# Substitutions in a minibinder against a Cryobacterium META domain-containing protein

The target was a META domain-containing protein from Cryobacterium.

Target sequence: MIDGSWRATESLFLASTYGASGDCATGATLPRVSWLESVTGYRAAAAGWELTDASGAVVATLTIDGNPDAIPTAAEFYTQPPVITAAMRETLRQPASVPPEFTPATSDVLVGRWVPVFPSGTSDPHVFFAADGSWAGSDGCNGGQGRWAADGHGALLATAGASTLIACEGAPVPSWVAQARLTSVDDGVLRLLDAAGAELGQLKRG

Starting minibinder sequence: MSLPRYYASANKGPVRLRATTAAGEVLTVDVFRDPEDGRLRAVIRPADSDDEADVISLPAEDVSGVDLEELLR

Here is the predicted structure of the unmutated complex.
């Protein structure tokens, strides 16, 4: 069994697999999972959903095909209707829009290397957004990496892998990337914002 | 538009999707709420395989703003 995770917003979708992806540039992804890790978005269709890549090309179509078969030894838990908790209700809340005084960032604008406007110390905290949908960065001592997608209207979604937790002076740029849901660029300043539109951090080309 | 529609879909229980990739591979995607951790989970397998090595299990980390009525109906 291949383990992974997924996250999504209204239009963005990212999935990662832990056993099939690594830091290797030659692609540790098995052929049967490579389509899934190319997906950055989704949209409704007449009979279900379409999963799309960064170019908007359809990677897969999804249609509703009934219900899973009962599992005799554990089926009771899987047949119970889900309970909507307060925590789940919060995660389903639609993100805010980019504040009107800021200019929503596009994917083209985000590509490249960014460093904090207000760093601490002499380390090199940064993020690099690659055009291929990957990102890599550092808080000055600990690395971060993952996948990213943007919708051209200021929405941002990113995944993040495990990292070390070495304390040092710098800026928690990978944490900003992983938490961000909105992004803007004005006068060379990139802002990463959370789902409520609150500022996580400011970056400039570096 | 979001929570009331989600409640209607969730009360129908787990859902099976058929996925067809651009390369023509057909997959079964079972979507359900995992009773162990309460997370939305997708289990993906080739439509014609019982091999557990071919199974991909994906718990959701964040589904903000997703229209779950369409996914879970």
């Amino acid at each position: 069994m291949i383990d992974g995770s997924w996250r999504a917003t209204e239009s963005l979708f990212l999935a990662s697999t832990y056993g099939a992806s690594g830091d290797c540039a030659t692609g540790a992804t098995l052929p049967r999972v490579s389509w899934l890790e190319s997906v950055t978005g989704y949209r409704a269709a007449a009979a279900g959903w379409e999963l799309t890549d960064a170019s908007g090309a359809v990677v897969a179509t999804l249609t509703i095909d009934g219900n899973p078969d009962a599992i005799p030894t554990a089926a009771e838990f899987y047949t119970q209707p889900p309970v909507i908790t307060a925590a789940m209700r919060e995660t389903l809340r639609q993100p805010a829009s980019v504040p009107p005084e800021f200019t929503p960032a596009t994917s083209d604008v985000l590509v490249g290397r960014w460093v904090p406007v207000f760093p601490s110390g002499t380390s090199d905290p940064h993020v690099f957004f690659a055009a291929d949908g990957s990102w890599a960065g550092s808080d000055g001592c600990n690395g971060g990496q993952g996948r990213w997608a943007a919708d051209g209207h200021g929405a941002l979604l990113a995944t993040a892998g495990a990292s070390t937790l070495i304390a040092c002076e710098g800026a928690p740029v990978p944490s900003w990337v992983a938490q961000a849901r909105l992004t803007s660029v004005d006068d060379g300043v990139l802002r990463l914002l959370d789902a409520a539109g609150a500022e996580l951090g400011q970056l400039k080309r570096g | 538009m979001s929570l009331p529609r989600y409640y209607a879909s969730a009360n129908k229980g787990p859902v099976r999707l058929r996925a067809t990739t651009a390369a023509g591979e057909v997959l079964t995607v079972d979507v359900f709420r995992d009773p162990e951790d309460g997370r939305l989970r997708a289990v993906i397998r080739p439509a014609d395989s019982d091999d557990e090595a071919d199974v991909i299990s994906l718990p959701a980390e964040d589904v903000s703003g997703v229209d779950l009525e369409e996914l879970l109906r």

All structures and binding effects described here were computed, and confirming them would take experiments.

## Step 1: P59R/V63I

The pair P59R/V63I was superior to the starting design by the score and became the working design. In the binder's fourth strand, P59 had made a backbone hydrogen bond with target W6; R59 kept it and also bonded to the backbone of target G4. Proline has no amide hydrogen to donate, so any benefit here probably came from the restored NH more than from arginine's charge.

In the following loop, V63 had rested against target W6, and the longer isoleucine reached target L92 as well. Better strand pairing and fuller hydrophobic packing were both plausible reasons, but the substitutions were never tested apart.

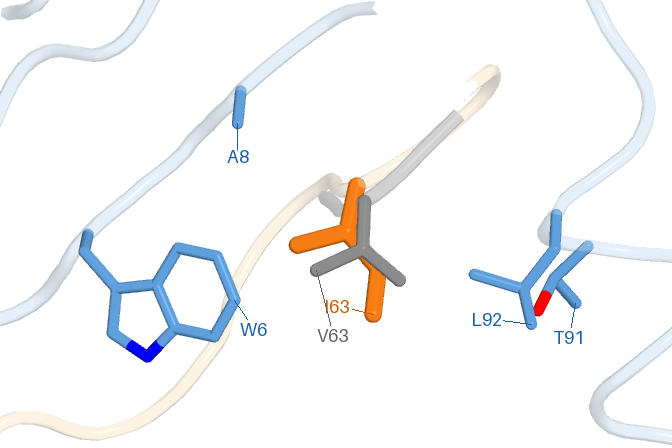
V63I is shown with the old side chain in gray, the new one in orange, and target residues W6, A8, T91 and L92 in blue. Only one of the repeated predictions is pictured each time, with dashes for its possible hydrogen bonds; only those that persist from model to model count as bonds in the text.

## Step 2: A19S/G38I

A19S/G38I proved inferior by the score and was dropped. A19, in the first strand, had only grazed target T61 and L62, whereas serine formed a hydrogen bond to the T61 backbone. Position 38, in the third strand, remained at the fringe of target M88, and binder R33 lost a backbone bond with target Q80. The serine's bond may not have repaid the cost of taking a hydroxyl out of water, or the bulky isoleucine may have strained a site suited to glycine.

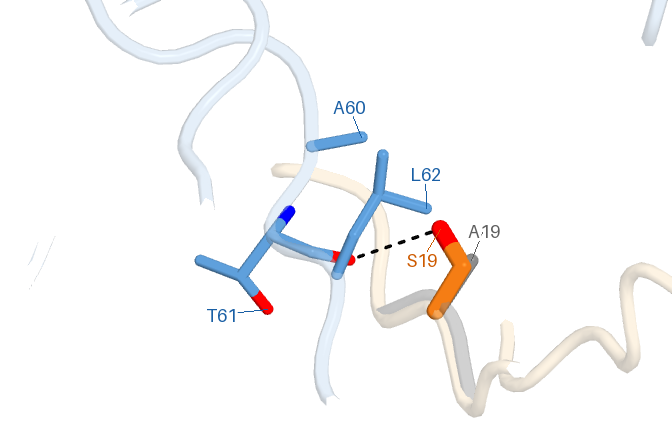
A19S is shown beside target A60, T61 and L62.

## Step 3: V15I/R18K

With V15I/R18K, the score stayed about level, and the working design was unchanged. Both were conservative substitutions in the first strand. Isoleucine lay against target P82 as valine had, while lysine preserved arginine's backbone bond with target T63 and its contact with target D65. Either long, positive side chain seemed acceptable beside that aspartate.

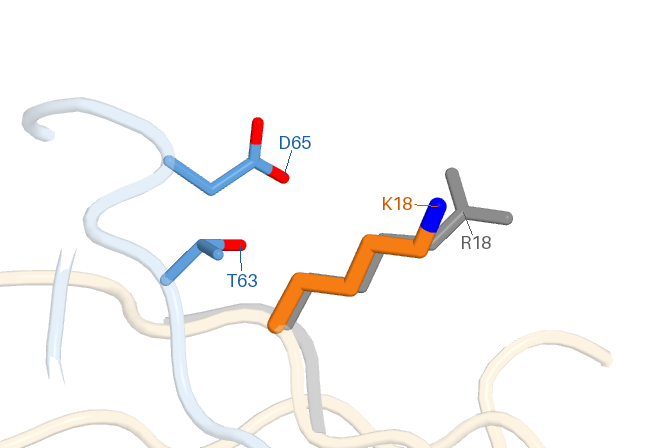
R18K appears with target T63 and D65.

## Step 4: R16L/L17G

By the score, R16L/L17G was inferior to the working design, and it was not kept. R16 had paired with the backbone of target D65 and G66 while lying against D65 and P68; leucine retained only the backbone bond with D65. Next door, glycine removed the side chain that had covered target T63 and I64, leaving glancing contacts. Binder P14 also lost its hydrogen bond to target N67. Together the substitutions appeared to loosen this end of the first strand, though their shares could not be separated.

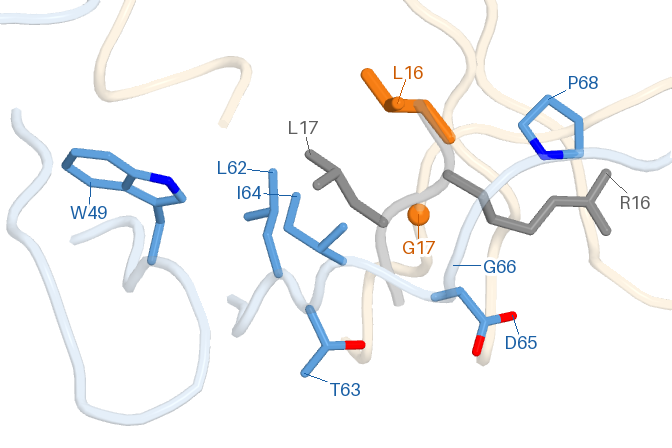
R16L and L17G are shown among target W49, L62, T63, I64, D65, G66 and P68.

## Step 5: E52I

The single substitution E52I made no real difference to the score and was left behind. This loop residue kept its backbone bond with target M1, and isoleucine added a side-chain contact with that methionine, while binder S57 lost its own. One contact had apparently been traded for another, and the glutamate's charge seemed dispensable.

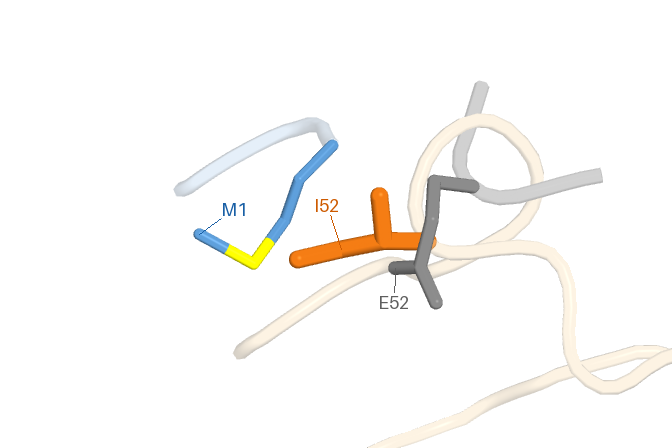
E52I is shown next to target M1.

## Step 6: Y7L/V55T

Y7L/V55T came out superior by the score, and both substitutions entered the working design. Y7, in the first helix, had merely brushed target T79. In the new model the binder shifted its pose, and L7 settled against target W6. Nearby, binder L3 gained contacts with target Y42 and W49, and the backbone of binder M1 formed a hydrogen bond to W49.

In the fourth strand, T55 kept valine's backbone bond with target I2 but, in this model, lost its packing against target M1. The shift cost other contacts too, including that of binder L17 with target T63. A reasonable inference was that leucine let the first helix seat against the target's aromatic side chains, although a contribution from V55T could not be excluded.

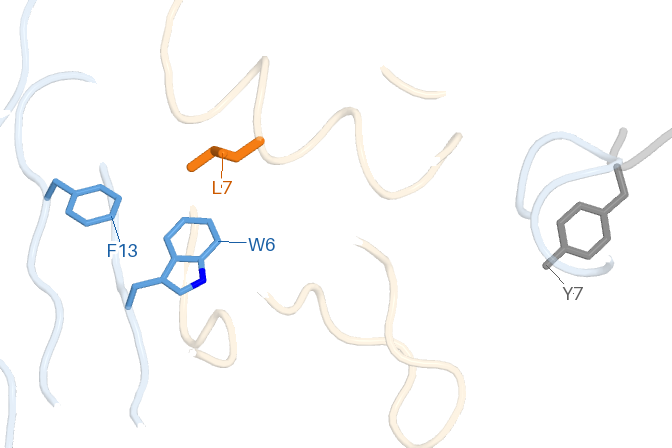
Y7L is shown with target W6 and F13, with the old binder laid onto the new pose.

## Step 7: S2A/T20N

S2A/T20N scored on a par with the working design and was not adopted. Position 2 only skimmed target Y42 and W49, whether serine or alanine. Position 20, in the first strand, paired with target T61 through the backbone, which asparagine could do just as threonine had. Neither original side chain appeared to contribute much.

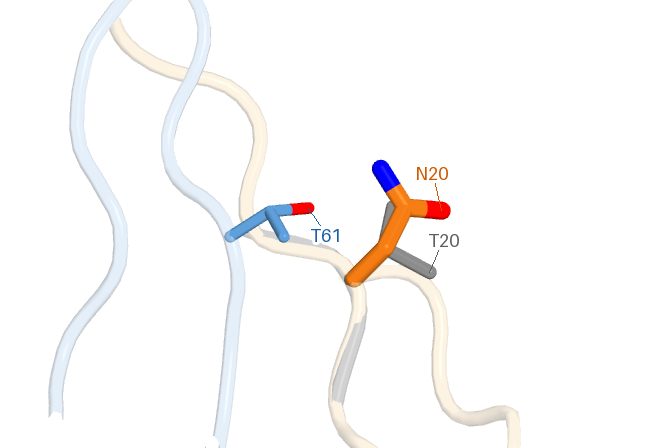
T20N is drawn with target T61.

## Step 8: Y6F/L17Y

The variant carrying Y6F/L17Y was inferior by the score, so the working design stood. F6 maintained tyrosine's contacts with target W49 and I64. L17 had touched those same residues, but Y17 left W49 and lay against target L62, T63 and I64. Binder M1 lost its bond to target W49 and binder L3 lost contact with target L62, although new interactions formed, including a salt bridge from binder E25 to target R32. The larger ring at 17 may have crowded the patch shared with the first helix, but the missing hydroxyl at 6 could also have mattered.

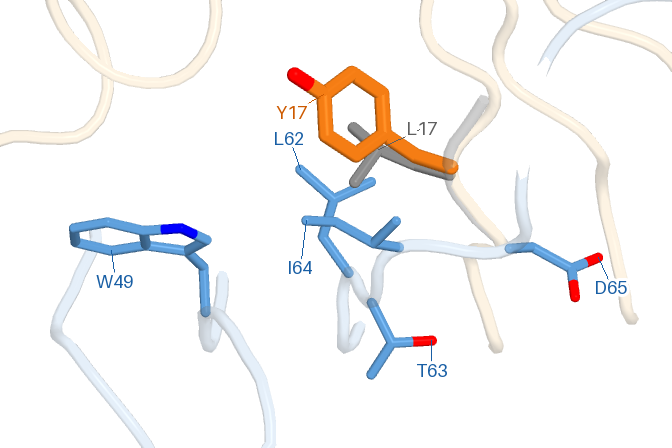
L17Y appears among target W49, L62, T63, I64 and D65.

## Step 9: Y6S/V15I

Y6S/V15I gave a design inferior by the score, which was discarded. Where Y6 had lain against target W49 and I64, serine made no lasting contact. The pose shifted, binder L3 came away from target Y42 and L62, and binder M1 lost its bond to target W49. Position 15 went from lightly touching target G66, N67 and P68 to resting on target P82. V15I had been tolerated in step 3, making loss of the aromatic ring the likelier cause, though that earlier test involved a different pose and partner substitution.

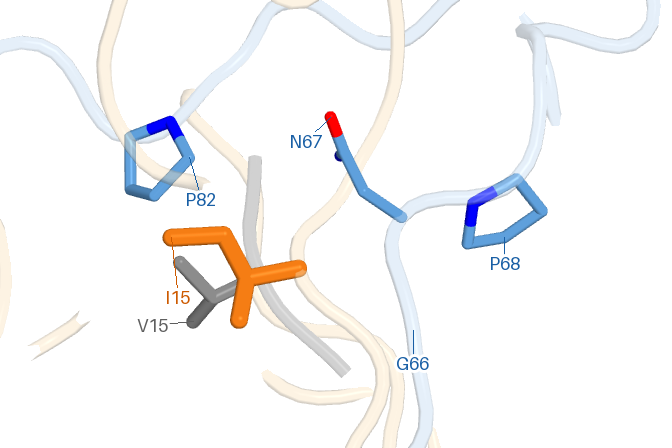
V15I is shown with target G66, N67, P68 and P82.

## Step 10: R5Q

On its own, R5Q was superior by the score, and it was carried into the working design. R5, in the first helix, had made only marginal contact with target E10, and glutamine had no consistent target partner, so the local contacts did not explain the gain. Elsewhere, binder N11 acquired a hydrogen bond to the backbone of target V83, and binder L40 met target M88. The effect may have been indirect, through a small adjustment in how the helix sat.

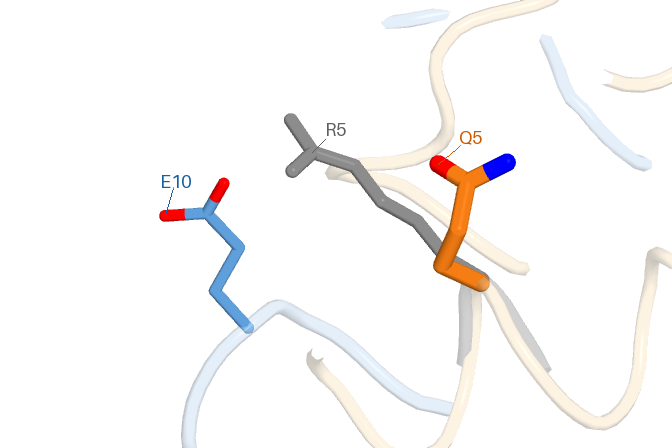
R5Q is drawn with target E10.

## Step 11: D37Y/R41L

The score was essentially unchanged by D37Y/R41L, and neither substitution was retained. Loop position 37 stayed at the edge of target A87, offering the tyrosine ring little to cover. In the third strand, R41 had only just reached target D3, and leucine made no stable contact. Both sites seemed too peripheral for added hydrophobicity to help.

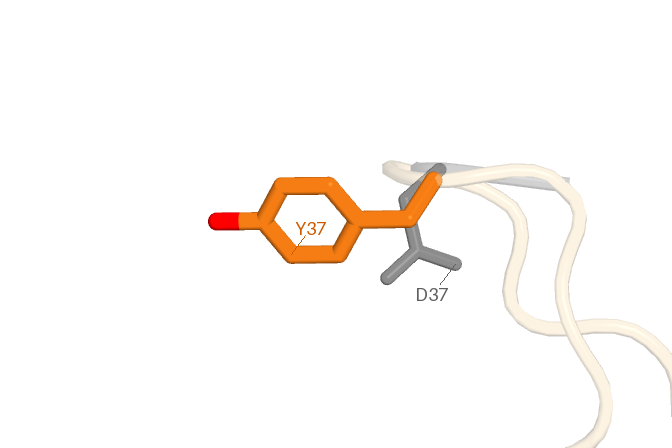
D37Y is shown with no target residue near enough to be drawn.

## Step 12: G13M/F32I

G13M/F32I roughly tied with the working design by the score and was set aside. G13, in a loop, had grazed target Y78, while methionine lay against target N67. In the second strand, isoleucine preserved phenylalanine's contact with target I71, suggesting that this contact needed no aromatic ring. Binder D62 gained a salt bridge with target R7 as binder D54 lost one with target R32, so gains and losses may have cancelled.

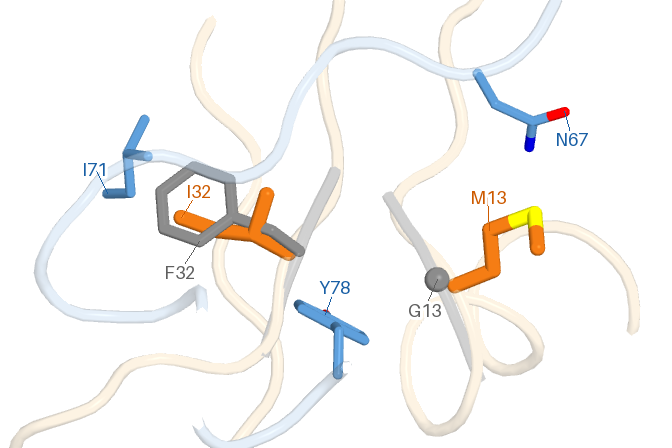
F32I and G13M appear with target N67, I71 and Y78.

## Step 13: D30E/R39N

After D30E/R39N, the score was again much the same, and the working design remained in place. E30, in the second strand, touched target P68 as aspartate had. In the third strand, N39 gave up arginine's salt bridge with target E90, but still hydrogen-bonded to target T91 and gained contact with target A87. Binder R16 meanwhile formed a salt bridge with target D65. The E90 bridge was thus either worth little, as is common for exposed ion pairs, or compensated.

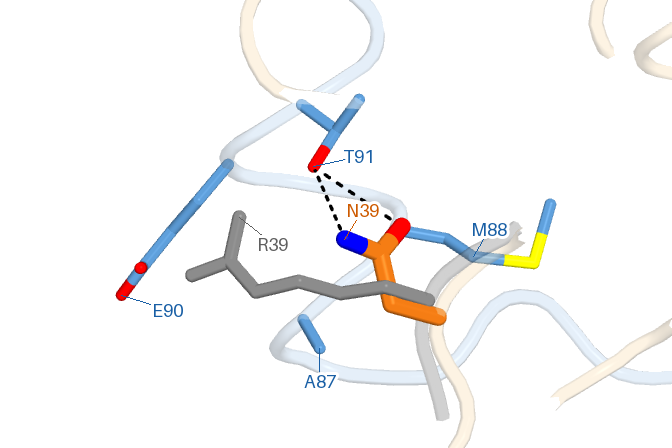
R39N is shown beside target A87, M88, E90 and T91.

## Step 14: L7T/R18H

L7T/R18H was far inferior by the score and was rejected. The shorter, more polar threonine lost leucine's contact with target W6 and found no steady replacement. H18 kept the backbone bond with target T63 and still touched target D65, but without arginine's salt bridge, as expected of a mostly neutral side chain.

The pose shifted, separating binder L3 from target F13 and Y42 and breaking the bond from binder M1 to target W49. This resembled a reversal of step 6 and suggested that leucine seated the helix in a way that neither tyrosine nor threonine did. The lost charge at 18 may have added to the damage.

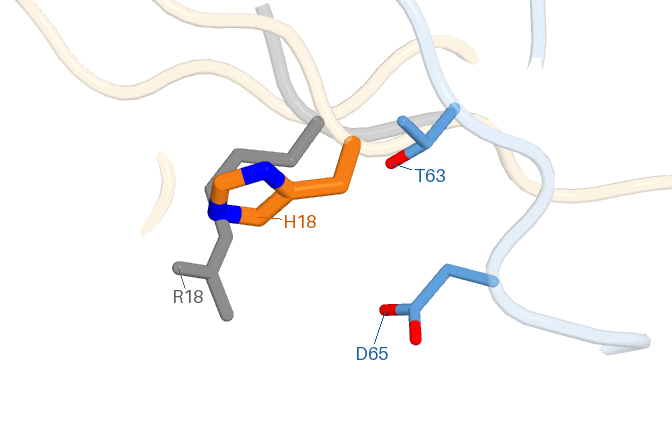
R18H is drawn with target T63 and D65.

## Step 15: G13V/I56V

G13V/I56V ranked as inferior by the score and was not carried forward. V13 remained as marginal to target Y78 as glycine had been. In the fourth strand, I56 had contacted target I2 and R32, whereas the shorter valine met target V33 instead. Near position 13, binder A10 lost its hydrogen bond to target Y78, and binder N11 lost its interactions with target V83 and M88. Since methionine had been tolerated at 13, any trouble there probably came from valine's branching close to the backbone. Reduced packing at 56 was also a possible cause.

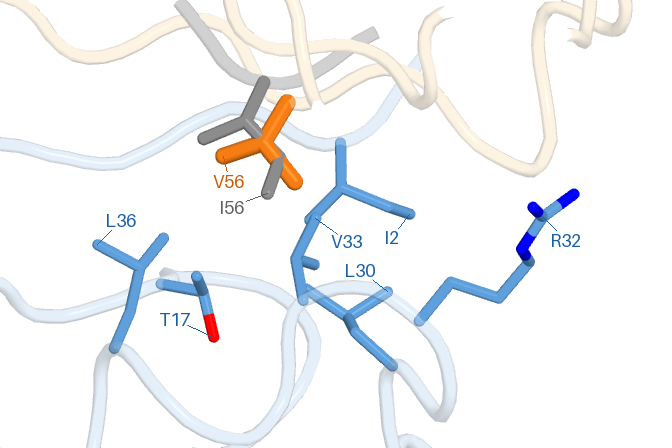
I56V appears among target I2, T17, L30, R32, V33 and L36.

## The final design: R5Q/Y7L/V55T/P59R/V63I

The best design was the one reached in step 10. It was far superior to the starting design by the score, and its interface was predicted with confidence.

Final sequence: MSLPQYLASANKGPVRLRATTAAGEVLTVDVFRDPEDGRLRAVIRPADSDDEADTISLRAEDISGVDLEELLR

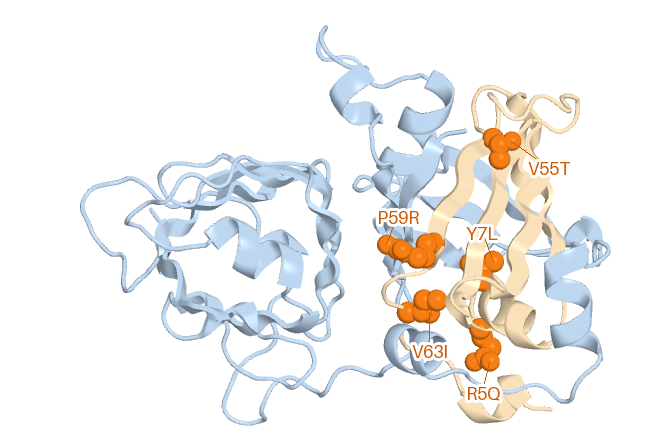
The whole final complex is shown with the target in pale blue, the binder in pale orange, and the side chains that differ from the start as orange spheres.

## What the predictions favored

The modelled interface rested on backbone pairing along two stretches of the target. Binder residues 16 to 22 ran beside target V59 to G66, and binder residues 52 to 64 followed target M1 to A8. The predictions favored keeping these pairings intact, with a residue able to donate a backbone hydrogen bond at 59 in place of proline.

They also favored well-fitted hydrophobic side chains around the target's W6 and W49. On the binder, that meant leucine at 7 and isoleucine at 63 against W6, and leucine at 3, tyrosine at 6 and leucine at 17 around W49. Long, positive side chains suited binder positions 16 and 18 beside target D65, and isoleucine suited 56 beside target I2. Most of these preferences were inferred from paired substitutions, and that at position 3 from contacts alone.

The predictions argued against small polar residues at binder positions 6 and 7, glycine or tyrosine at 17, leucine at 16 and histidine at 18, as well as the pairs A19S/G38I and G13V/I56V. Extra hydrophobic bulk at peripheral positions 37, 41 and 52 brought no predicted benefit. Once the first helix was seated on the target's aromatic patch, every variant that pulled binder M1 and L3 from their partners there was inferior by the score.